# Swaps in a nanobody against a Serratia DUF7716 protein

The target is a DUF7716 domain-containing protein from Serratia.

Target sequence: MEEEIKMITLKLAEVLDNPEGIDWRHALYLPSNKETWNINVLALVMDPDDVDSDEPDADPEEVKKMGYMYVLTMQDVNSVVENIREQKNIISSEELYEALMFYYRNDAFIVV

Starting nanobody (VHH), numbered sequentially along the chain: QVQLQESGGGLVQAGGSLRLSCAASGSIGSLYWAGWYRQAPGKEREQVAGIFGDGGTNYADSVKGRFTISRDNDTVYLQMNSLKPEDTAVYYCAALYSTPENEPIPILYWGQGTQVTVSS

The predicted pose of the binder on its target:
């Protein structure tokens, strides 16, 4: 079995290293089981409006087939990364991830 | 064309072990990423482990410390220890392959699935 995919696939750490290189209109998707999340998770990035369903919050079919869920817009991801870069000069992948998770959980930027 | 075939499923008592294998045939690229998924009846398919070609891994907390994903060239493994009835599901492997330039090929491959049943 194989399926052609319409999204960008990459390591989450790579998304966080250069979110500006990704279309701001796209969204970040991660596995529905949040407990699988770390910097080494396979991330999906695609147009959240590319759906075959009339349901108002339908996810793209490709995302559902992989057991992934909507997390944040790439605009939000960019804002998170810009924010922590204004606070610190040297930022590890783990620190980028922590900033992302803080924003996701709290709807607020982390203070370092 | 790459075809994935799982093996190693079966019936096992709680506390037992199984080793799932996912063999690729007709392989024409390097492994970019592989994952093991499971689907219990009436539930959504969920990722339980993933591995990138460079060795980076992720696990669901429910299996961390009990399951280990690994690879040996074209074969991907899931070592499943300390099995629980809650681990009963059909297990699927999935894989993405890369070009020689390390660009992921936009084709996701799935295995047919292998049943794992853990009795109490």
């Amino acid at each position: 079995m194989e399926e052609e995919i319409k999204m960008i696939t990459l390591k989450l750490a790579e998304v966080l290293d250069n979110p500006e290189g990704i279309d701001w209109r796209h969204a970040l998707y991660l596995p529905s089981n949040k407990e699988t999340w770390n910097i080494n998770v396979l991330a999906l990035v695609m147009d959240p409006d590319d759906v075959d369903s009339d349901e108002p919050d339908a996810d793209p079919e490709e995302v559902k087939k992989m057991g992934y869920m909507y997390v944040l817009t790439m605009q939000d991801v960019n804002s998170v990364v810009e924010n922590i870069r204004e606070q610190k000069n040297i930022i590890s992948s783990e620190e980028l991830y922590e900033a992302l998770m803080f924003y996701y959980r709290n709807d607020a930027f982390i203070v370092v | 064309q790459v075809q994935l075939q799982e093996s190693g499923g079966g019936l096992v008592q709680a506390g037992g072990s199984l080793r799932l294998s996912c063999a690729a045939s007709g392989s024409i690229g390097s492994l970019y990423w592989a994952g093991w998924y499971r689907q219990a009846p009436g539930k959504e398919r969920e990722q339980v482990a993933g591995i990138f070609g460079d060795g980076g891994t992720n696990y669901a907390d429910s299996v961390k410390g009990r399951f280990t994903i690994s690879r040996d060239n074209d074969t991907v493994y899931l070592q499943m220890n300390s099995l629980k009835p809650e681990d009963t599901a059909v297990y699927y492997c999935a894989a993405l392959y890369s070009t020689p330039e390390n660009e992921p090929i936009p084709i996701l491959y799935w295995g047919q699935g292998t049943q794992v049943t853990v009795s109490s």

All structures here are computed models, and all binding effects are predicted from them, not measured.

## Round 1: glycine 56 to aspartate

The binding prediction for glycine 56 to aspartate is a gain. In CDR2, the glycine only grazes target Asn40. The aspartate lies against target Lys11 and forms a salt bridge with it, as the binder's Asp54 does from the start, and this added charge pairing probably explains the benefit. Nearby, a hydrogen bond to target Asn38 passes from binder Thr57 to Asn58. The variant becomes the parent.

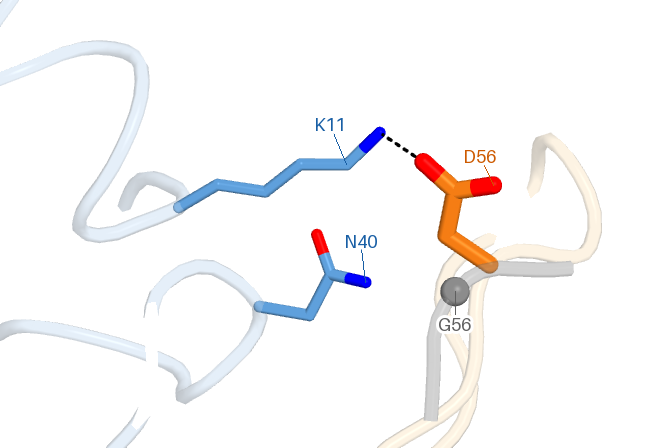
Glycine 56 to aspartate beside target Lys11 and Asn40, with the old residue gray, the new one orange and the target's residues blue. Throughout, dashed lines are the polar contacts of just the one model drawn; the text follows the consensus of the predictions, so the two can differ.

## Round 2: asparagine 58 to leucine

On this prediction, asparagine 58 to leucine would make binding much weaker. This CDR2 asparagine hydrogen-bonds to the target's Asn38 and Thr36 backbone while resting against its Asn40 and Val41. With leucine, the binder cannot be placed reliably. Leucine is similar in size but has no polar group, which suggests that the hydrogen bonds matter. The parent stays.

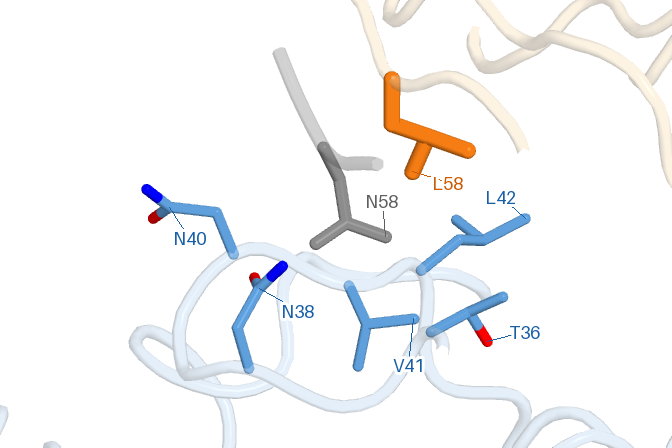
Asparagine 58 to leucine among target Thr36, Asn38, Asn40, Val41 and Leu42.

## Round 3: asparagine 58 to aspartate, isoleucine 105 to methionine

It seems from the model that asparagine 58 to aspartate and isoleucine 105 to methionine, placed together in the parent, are very unfavorable to binding. No dependable arrangement of the complex emerges. Aspartate keeps the shape of Asn58 but cannot donate a hydrogen bond to the backbone of target Thr36, while Ile105 in CDR3 has no stable contact to lose. Position 58 is thus the likelier cause, though the pair does not isolate it. Neither swap is kept.

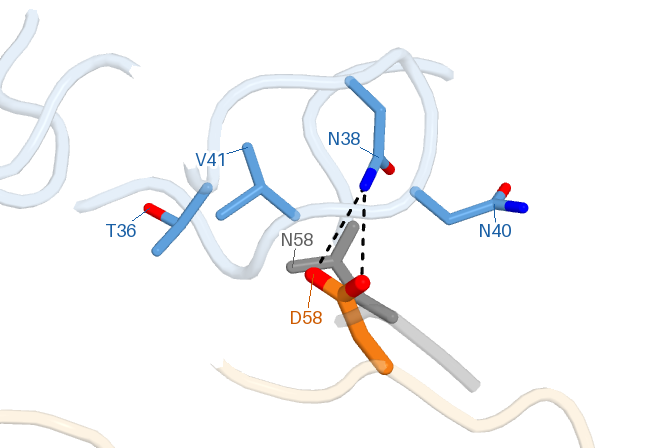
Asparagine 58 to aspartate near target Thr36, Asn38, Asn40 and Val41.

## Round 4: proline 104 to arginine

Proline 104 to arginine seems to help predicted binding. The CDR3 proline makes no lasting contact, and the arginine only brushes target Met7 and Ile8, while binder Pro106 comes to rest on target Thr9. With no new salt bridge, the benefit may come from freeing the loop backbone from the proline ring. Arg104 is carried forward.

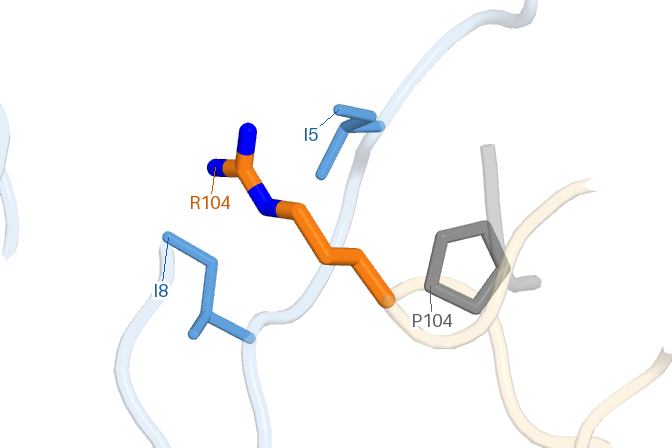
Proline 104 to arginine near target Ile5 and Ile8.

## Round 5: tryptophan 33 to threonine, leucine 108 to alanine

With tryptophan 33 to threonine and leucine 108 to alanine, the binder's predicted hold on the target loosens sharply. In the parent, Trp33 of CDR1 covers target Leu42 and Met66, and Leu108 of CDR3 meets the same methionine. The variant has no well-defined position on the target. Both swaps remove nonpolar surface, a plausible cause, but this round cannot divide the loss between them. Both are dropped.

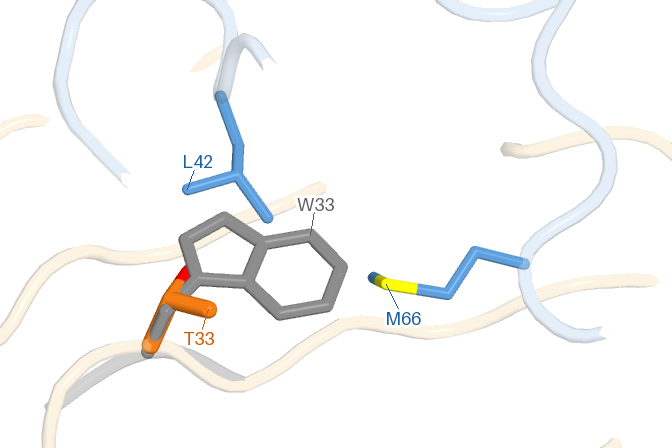
Tryptophan 33 to threonine, overlaid on the parent's pose, with target Leu42 and Met66.

## Round 6: leucine 108 to tyrosine

The computed binding call for leucine 108 to tyrosine is a loss. The ring keeps leucine's contact with target Met66 and also reaches target Lys65. Elsewhere, binder Tyr32 loses its packing and hydrogen bond with target Thr9, and framework contacts with target Asn33 rearrange. These indirect changes may outweigh the local addition. Leu108 remains.

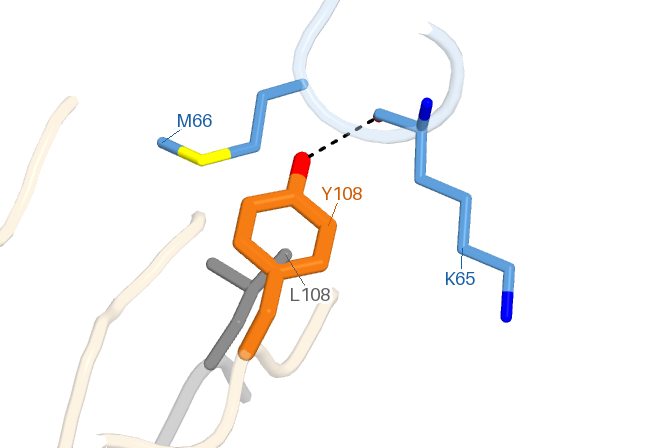
Leucine 108 to tyrosine beside target Lys65 and Met66.

## Round 7: leucine 96 to arginine

As modelled, leucine 96 to arginine would make binding far weaker. This CDR3 position trades packing against target Thr9 for a hydrogen bond to its backbone. Binder Tyr32 shifts from that threonine to target Leu10, Lys11 and Glu14, and framework Tyr37 loses its hydrogen bond to the backbone of target Met66. A long, charged side chain probably sits poorly in this largely nonpolar area, at a cost the new hydrogen bonds do not repay. The swap is discarded.

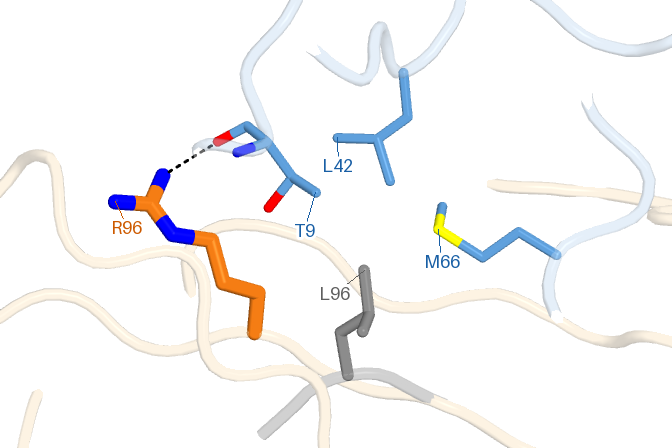
Leucine 96 to arginine with target Thr9, Leu42 and Met66.

## Round 8: leucine 96 to tyrosine

It seems that leucine 96 to tyrosine, placed in the parent, is inconsequential for predicted binding. The uncharged ring retains the contact with target Thr9 and extends to target Leu42 and Met66. Losses elsewhere, including the hydrogen bond from binder Asn58 to target Asn38, may offset the broader packing. The parent keeps Leu96.

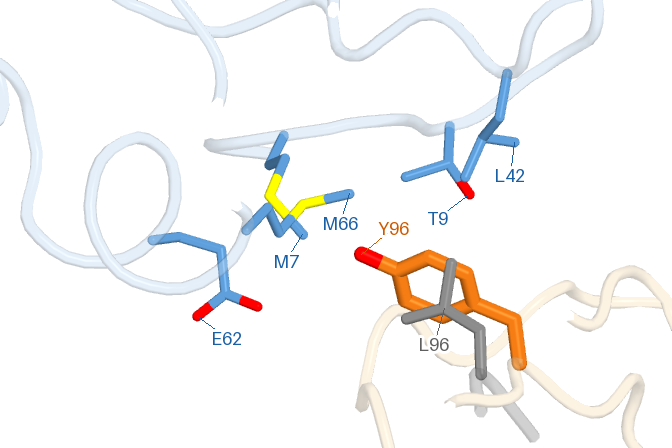
Leucine 96 to tyrosine among target Met7, Thr9, Leu42, Glu62 and Met66.

## Round 9: leucine 108 to tryptophan

Leucine 108 to tryptophan seems to matter little for computed binding. The indole spreads from target Met66 onto target Leu42 and Leu44, while binder Pro106 leaves target Thr9. The extra nonpolar contact brings no clear benefit, and the swap is not adopted. Since this larger ring is tolerated, bulk alone does not explain the earlier loss with tyrosine.

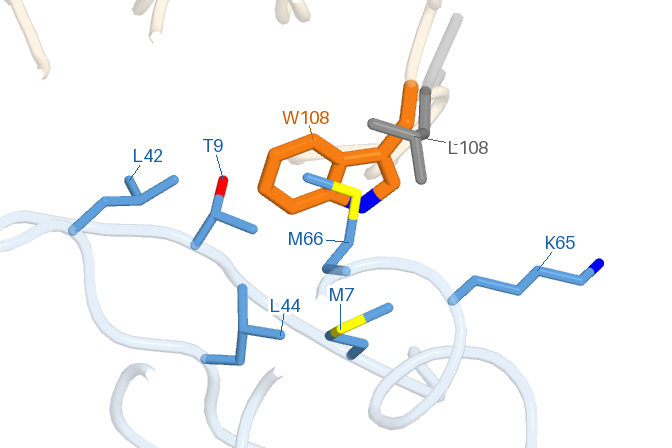
Leucine 108 to tryptophan with target residues including Leu42, Leu44, Lys65 and Met66.

## Round 10: phenylalanine 52 to glutamine

With phenylalanine 52 to glutamine, the binder's hold is expected to loosen greatly. The CDR2 phenyl ring nestles among target Leu10, Lys11, Val41 and Leu42, whereas the glutamine variant yields no trustworthy complex. A flexible, polar amide is probably a poor substitute for a ring on this mostly hydrophobic patch. Phe52 stays.

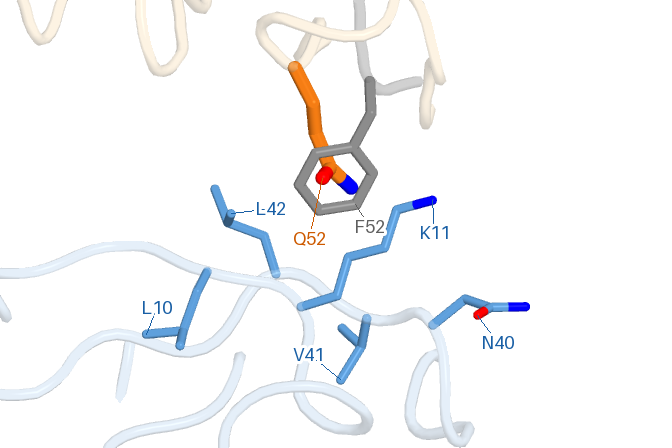
Phenylalanine 52 to glutamine among target Leu10, Lys11, Asn40, Val41 and Leu42.

## Round 11: asparagine 102 to threonine

The binding prediction for asparagine 102 to threonine is essentially no change. In CDR3, the asparagine touches and hydrogen-bonds to target Glu3, while the threonine finds no regular partner. A bond so near the end of the target chain may be mobile and exposed to water, and so worth little. The parent is unchanged.

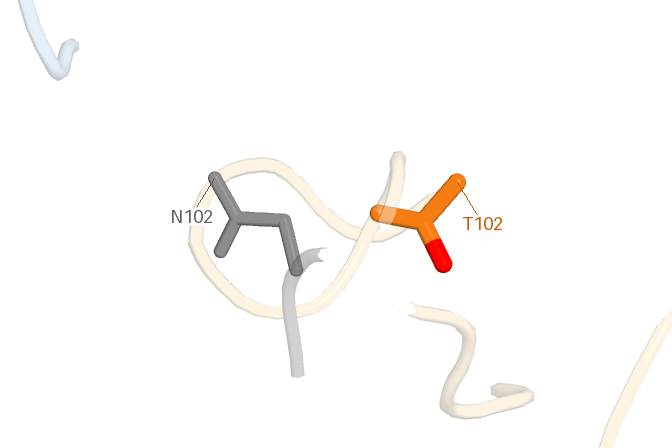
Asparagine 102 to threonine, with the parent overlaid on the new pose and no target residue close enough to draw.

## Round 12: phenylalanine 52 to asparagine, proline 106 to isoleucine

On this prediction, phenylalanine 52 to asparagine with proline 106 to isoleucine would weaken binding severely. The first swap takes the ring away from target Leu10, Lys11, Val41 and Leu42, and the second replaces a CDR3 proline lying on target Thr9. The binder's placement becomes uncertain. The result resembles that of glutamine at 52, though a contribution from position 106 cannot be excluded. Neither swap goes forward.

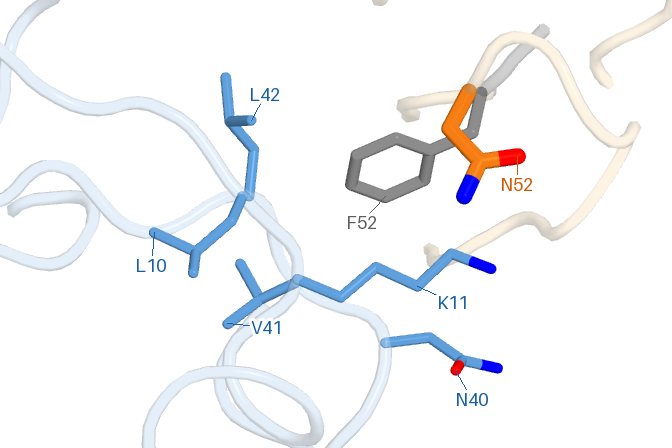
Phenylalanine 52 to asparagine, overlaid on the parent's pose, with target Leu10, Lys11, Asn40, Val41 and Leu42.

## Round 13: leucine 108 to glycine

In the model, leucine 108 to glycine appears to be of little consequence for binding. Removing the side chain ends its contact with target Met66 and leaves the other contacts intact. That packing therefore looks dispensable, which points to Trp33 as the likelier source of the loss in round 5. The glycine is not adopted.

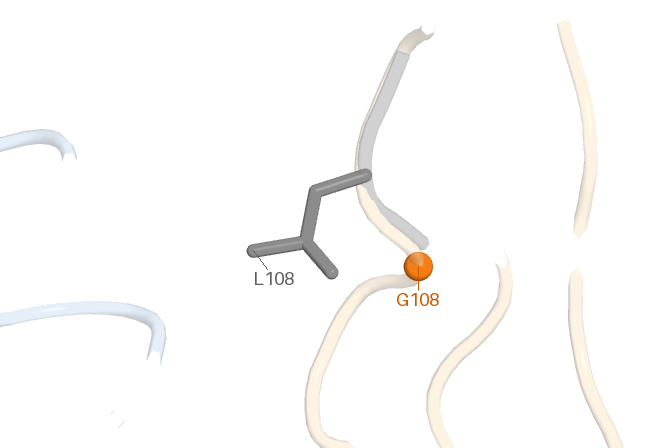
Leucine 108 to glycine, with the parent overlaid on the new pose and no target residue within drawing range.

## Round 14: isoleucine 105 to leucine

Isoleucine 105 to leucine seems not to matter for predicted binding. In the current parent, the isoleucine leans on target Ile5, whereas leucine only skims target Ile5 and Met7. The two side chains share size and hydrophobicity, and their different branching apparently counts for little here. Ile105 is retained.

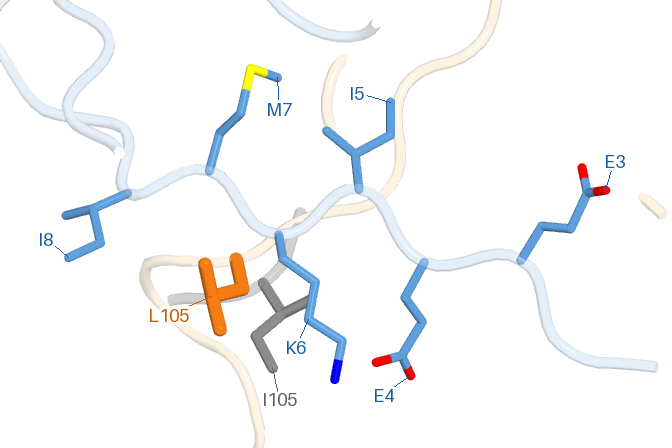
Isoleucine 105 to leucine along the target segment from Glu3 to Ile8.

## Round 15: tryptophan 33 to valine

With tryptophan 33 to valine, the modelled hold on the target loosens markedly. The binder no longer adopts a convincing pose, and this time the swap at 33 acts alone. Valine is hydrophobic but probably too short to span target Leu42 and Met66 as the indole does, a limitation threonine would share. Trp33 stays.

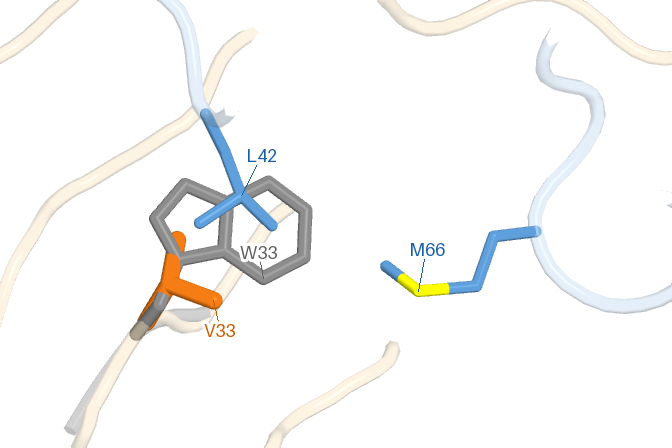
Tryptophan 33 to valine, overlaid on the parent's pose, with target Leu42 and Met66.

## Round 16: tyrosine 32 to valine, tryptophan 33 to glutamine

The computed binding call for tyrosine 32 to valine with tryptophan 33 to glutamine is a large loss. The parent's Tyr32, in CDR1, lies against target Thr9 and hydrogen-bonds to its backbone, while Trp33 covers target Leu42 and Met66. The variant's pose is too uncertain to assign contacts. Losing the indole could suffice, given round 15, but the valine's share is unknown. Both swaps are dropped.

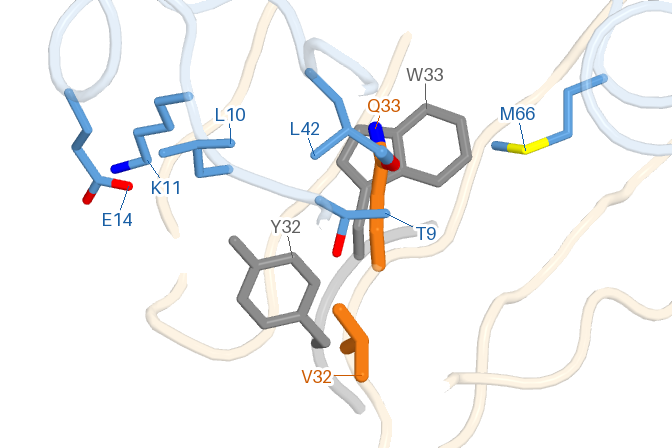
Tyrosine 32 to valine and tryptophan 33 to glutamine with target residues including Thr9, Leu42 and Met66.

## Round 17: threonine 57 to leucine

As predicted here, threonine 57 to leucine would leave binding about the same. Either residue at this CDR2 position makes only glancing contact with target Asn40, so the added hydrophobic surface probably has little to cover. Binder Tyr32 also loses its contacts with target Thr9 without evident cost, so that change alone is unlikely to explain round 6. Thr57 remains.

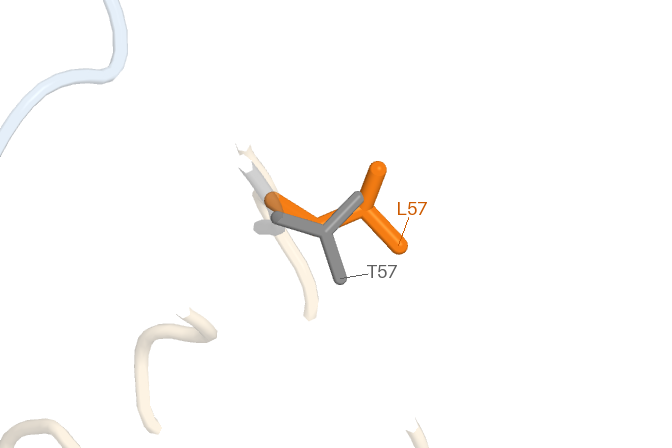
Threonine 57 to leucine, with no target residue near enough to show.

## Round 18: arginine 104 to tyrosine

It seems that arginine 104 to tyrosine, placed in the parent, is neutral for predicted binding. The arginine's faint contacts with target Met7 and Ile8 disappear, and tyrosine establishes no stable ones. This supports the inference that round 4 owes more to removing proline than to adding a positive charge. The parent keeps Arg104.

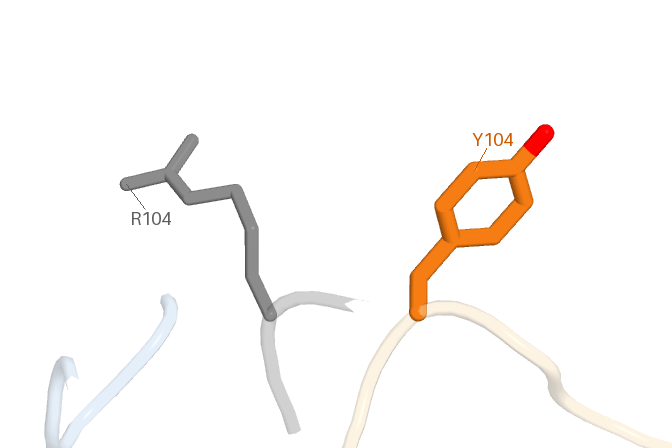
Arginine 104 to tyrosine, with the parent overlaid on the new pose and no target residue close enough to draw.

## Round 19: tyrosine 32 to asparagine, threonine 99 to valine

Tyrosine 32 to asparagine together with threonine 99 to valine seems to help predicted binding. Asn32 gives up the ring's packing on target Thr9 but still hydrogen-bonds to that residue. Position 99, in CDR3, has no persistent target contact before or after. Further along that loop, Ile105 leaves target Ile5, while Arg104 settles against target Lys6 and forms backbone-to-backbone hydrogen bonds with it and target Met7. This pairing may underlie the gain, but neither swap can be credited alone. Both are kept.

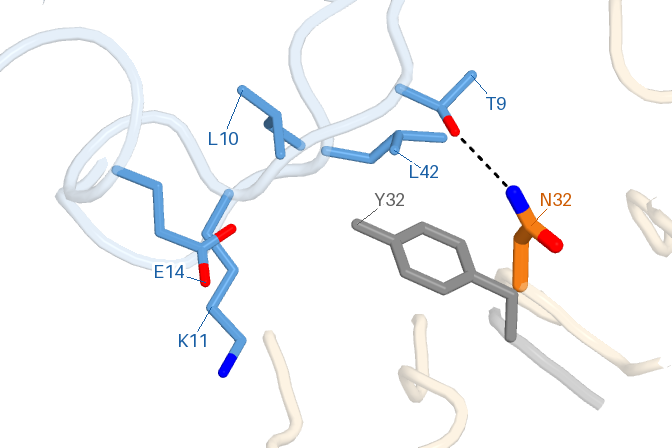
Tyrosine 32 to asparagine near target Thr9, Leu10, Lys11, Glu14 and Leu42.

## The resulting design

The best design carries glycine 56 to aspartate, proline 104 to arginine, tyrosine 32 to asparagine and threonine 99 to valine. Its predicted binding is far better than that of the starting nanobody, and its interface is modelled with confidence.

Final sequence: QVQLQESGGGLVQAGGSLRLSCAASGSIGSLNWAGWYRQAPGKEREQVAGIFGDGDTNYADSVKGRFTISRDNDTVYLQMNSLKPEDTAVYYCAALYSVPENERIPILYWGQGTQVTVSS

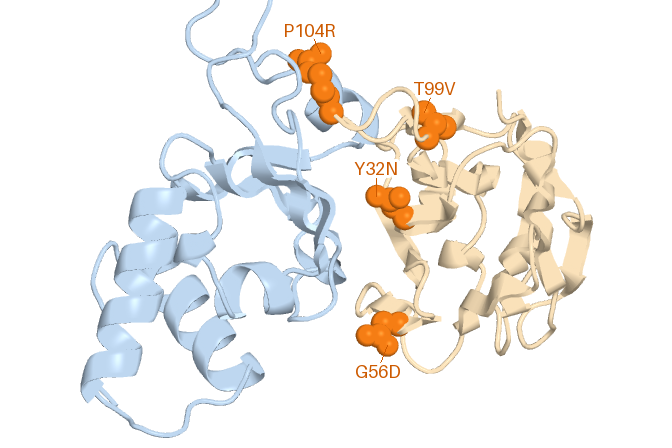
The whole final complex, with the target pale blue, the binder pale orange and the side chains that differ from the start as orange spheres.

## What the predictions favor against this target

The predictions favor large aromatic side chains at binder positions 33 and 52: tryptophan over target Leu42 and Met66, and phenylalanine against target Leu10, Lys11 and Leu42. Beside this core they favor an amide at 58, hydrogen-bonding to target Thr36 and Asn38, and aspartates at 54 and 56, paired with target Lys11. Framework Tyr37, Glu46, Gln47 and Asp61 add hydrogen bonds to target Met66, Asn33, Tyr68 and Glu35 respectively, although these positions, like 54, are untested.

In CDR3, the models prefer a residue other than proline at 104, whose backbone can pair with target Lys6 and Met7. The binder's Asn32 and Val99 are supported only as a pair. Position 96 accepts uncharged leucine or tyrosine, and the single swaps tried at 57, 102 and 105 change little.

The predictions argue against smaller or polar replacements for binder Trp33 and Phe52, loss of the amide at 58, and arginine at 96. They also disfavor tyrosine at 108, although tryptophan and glycine are tolerated there. At neither 96 nor 108 does a larger ring improve predicted binding, even though it touches more of the target.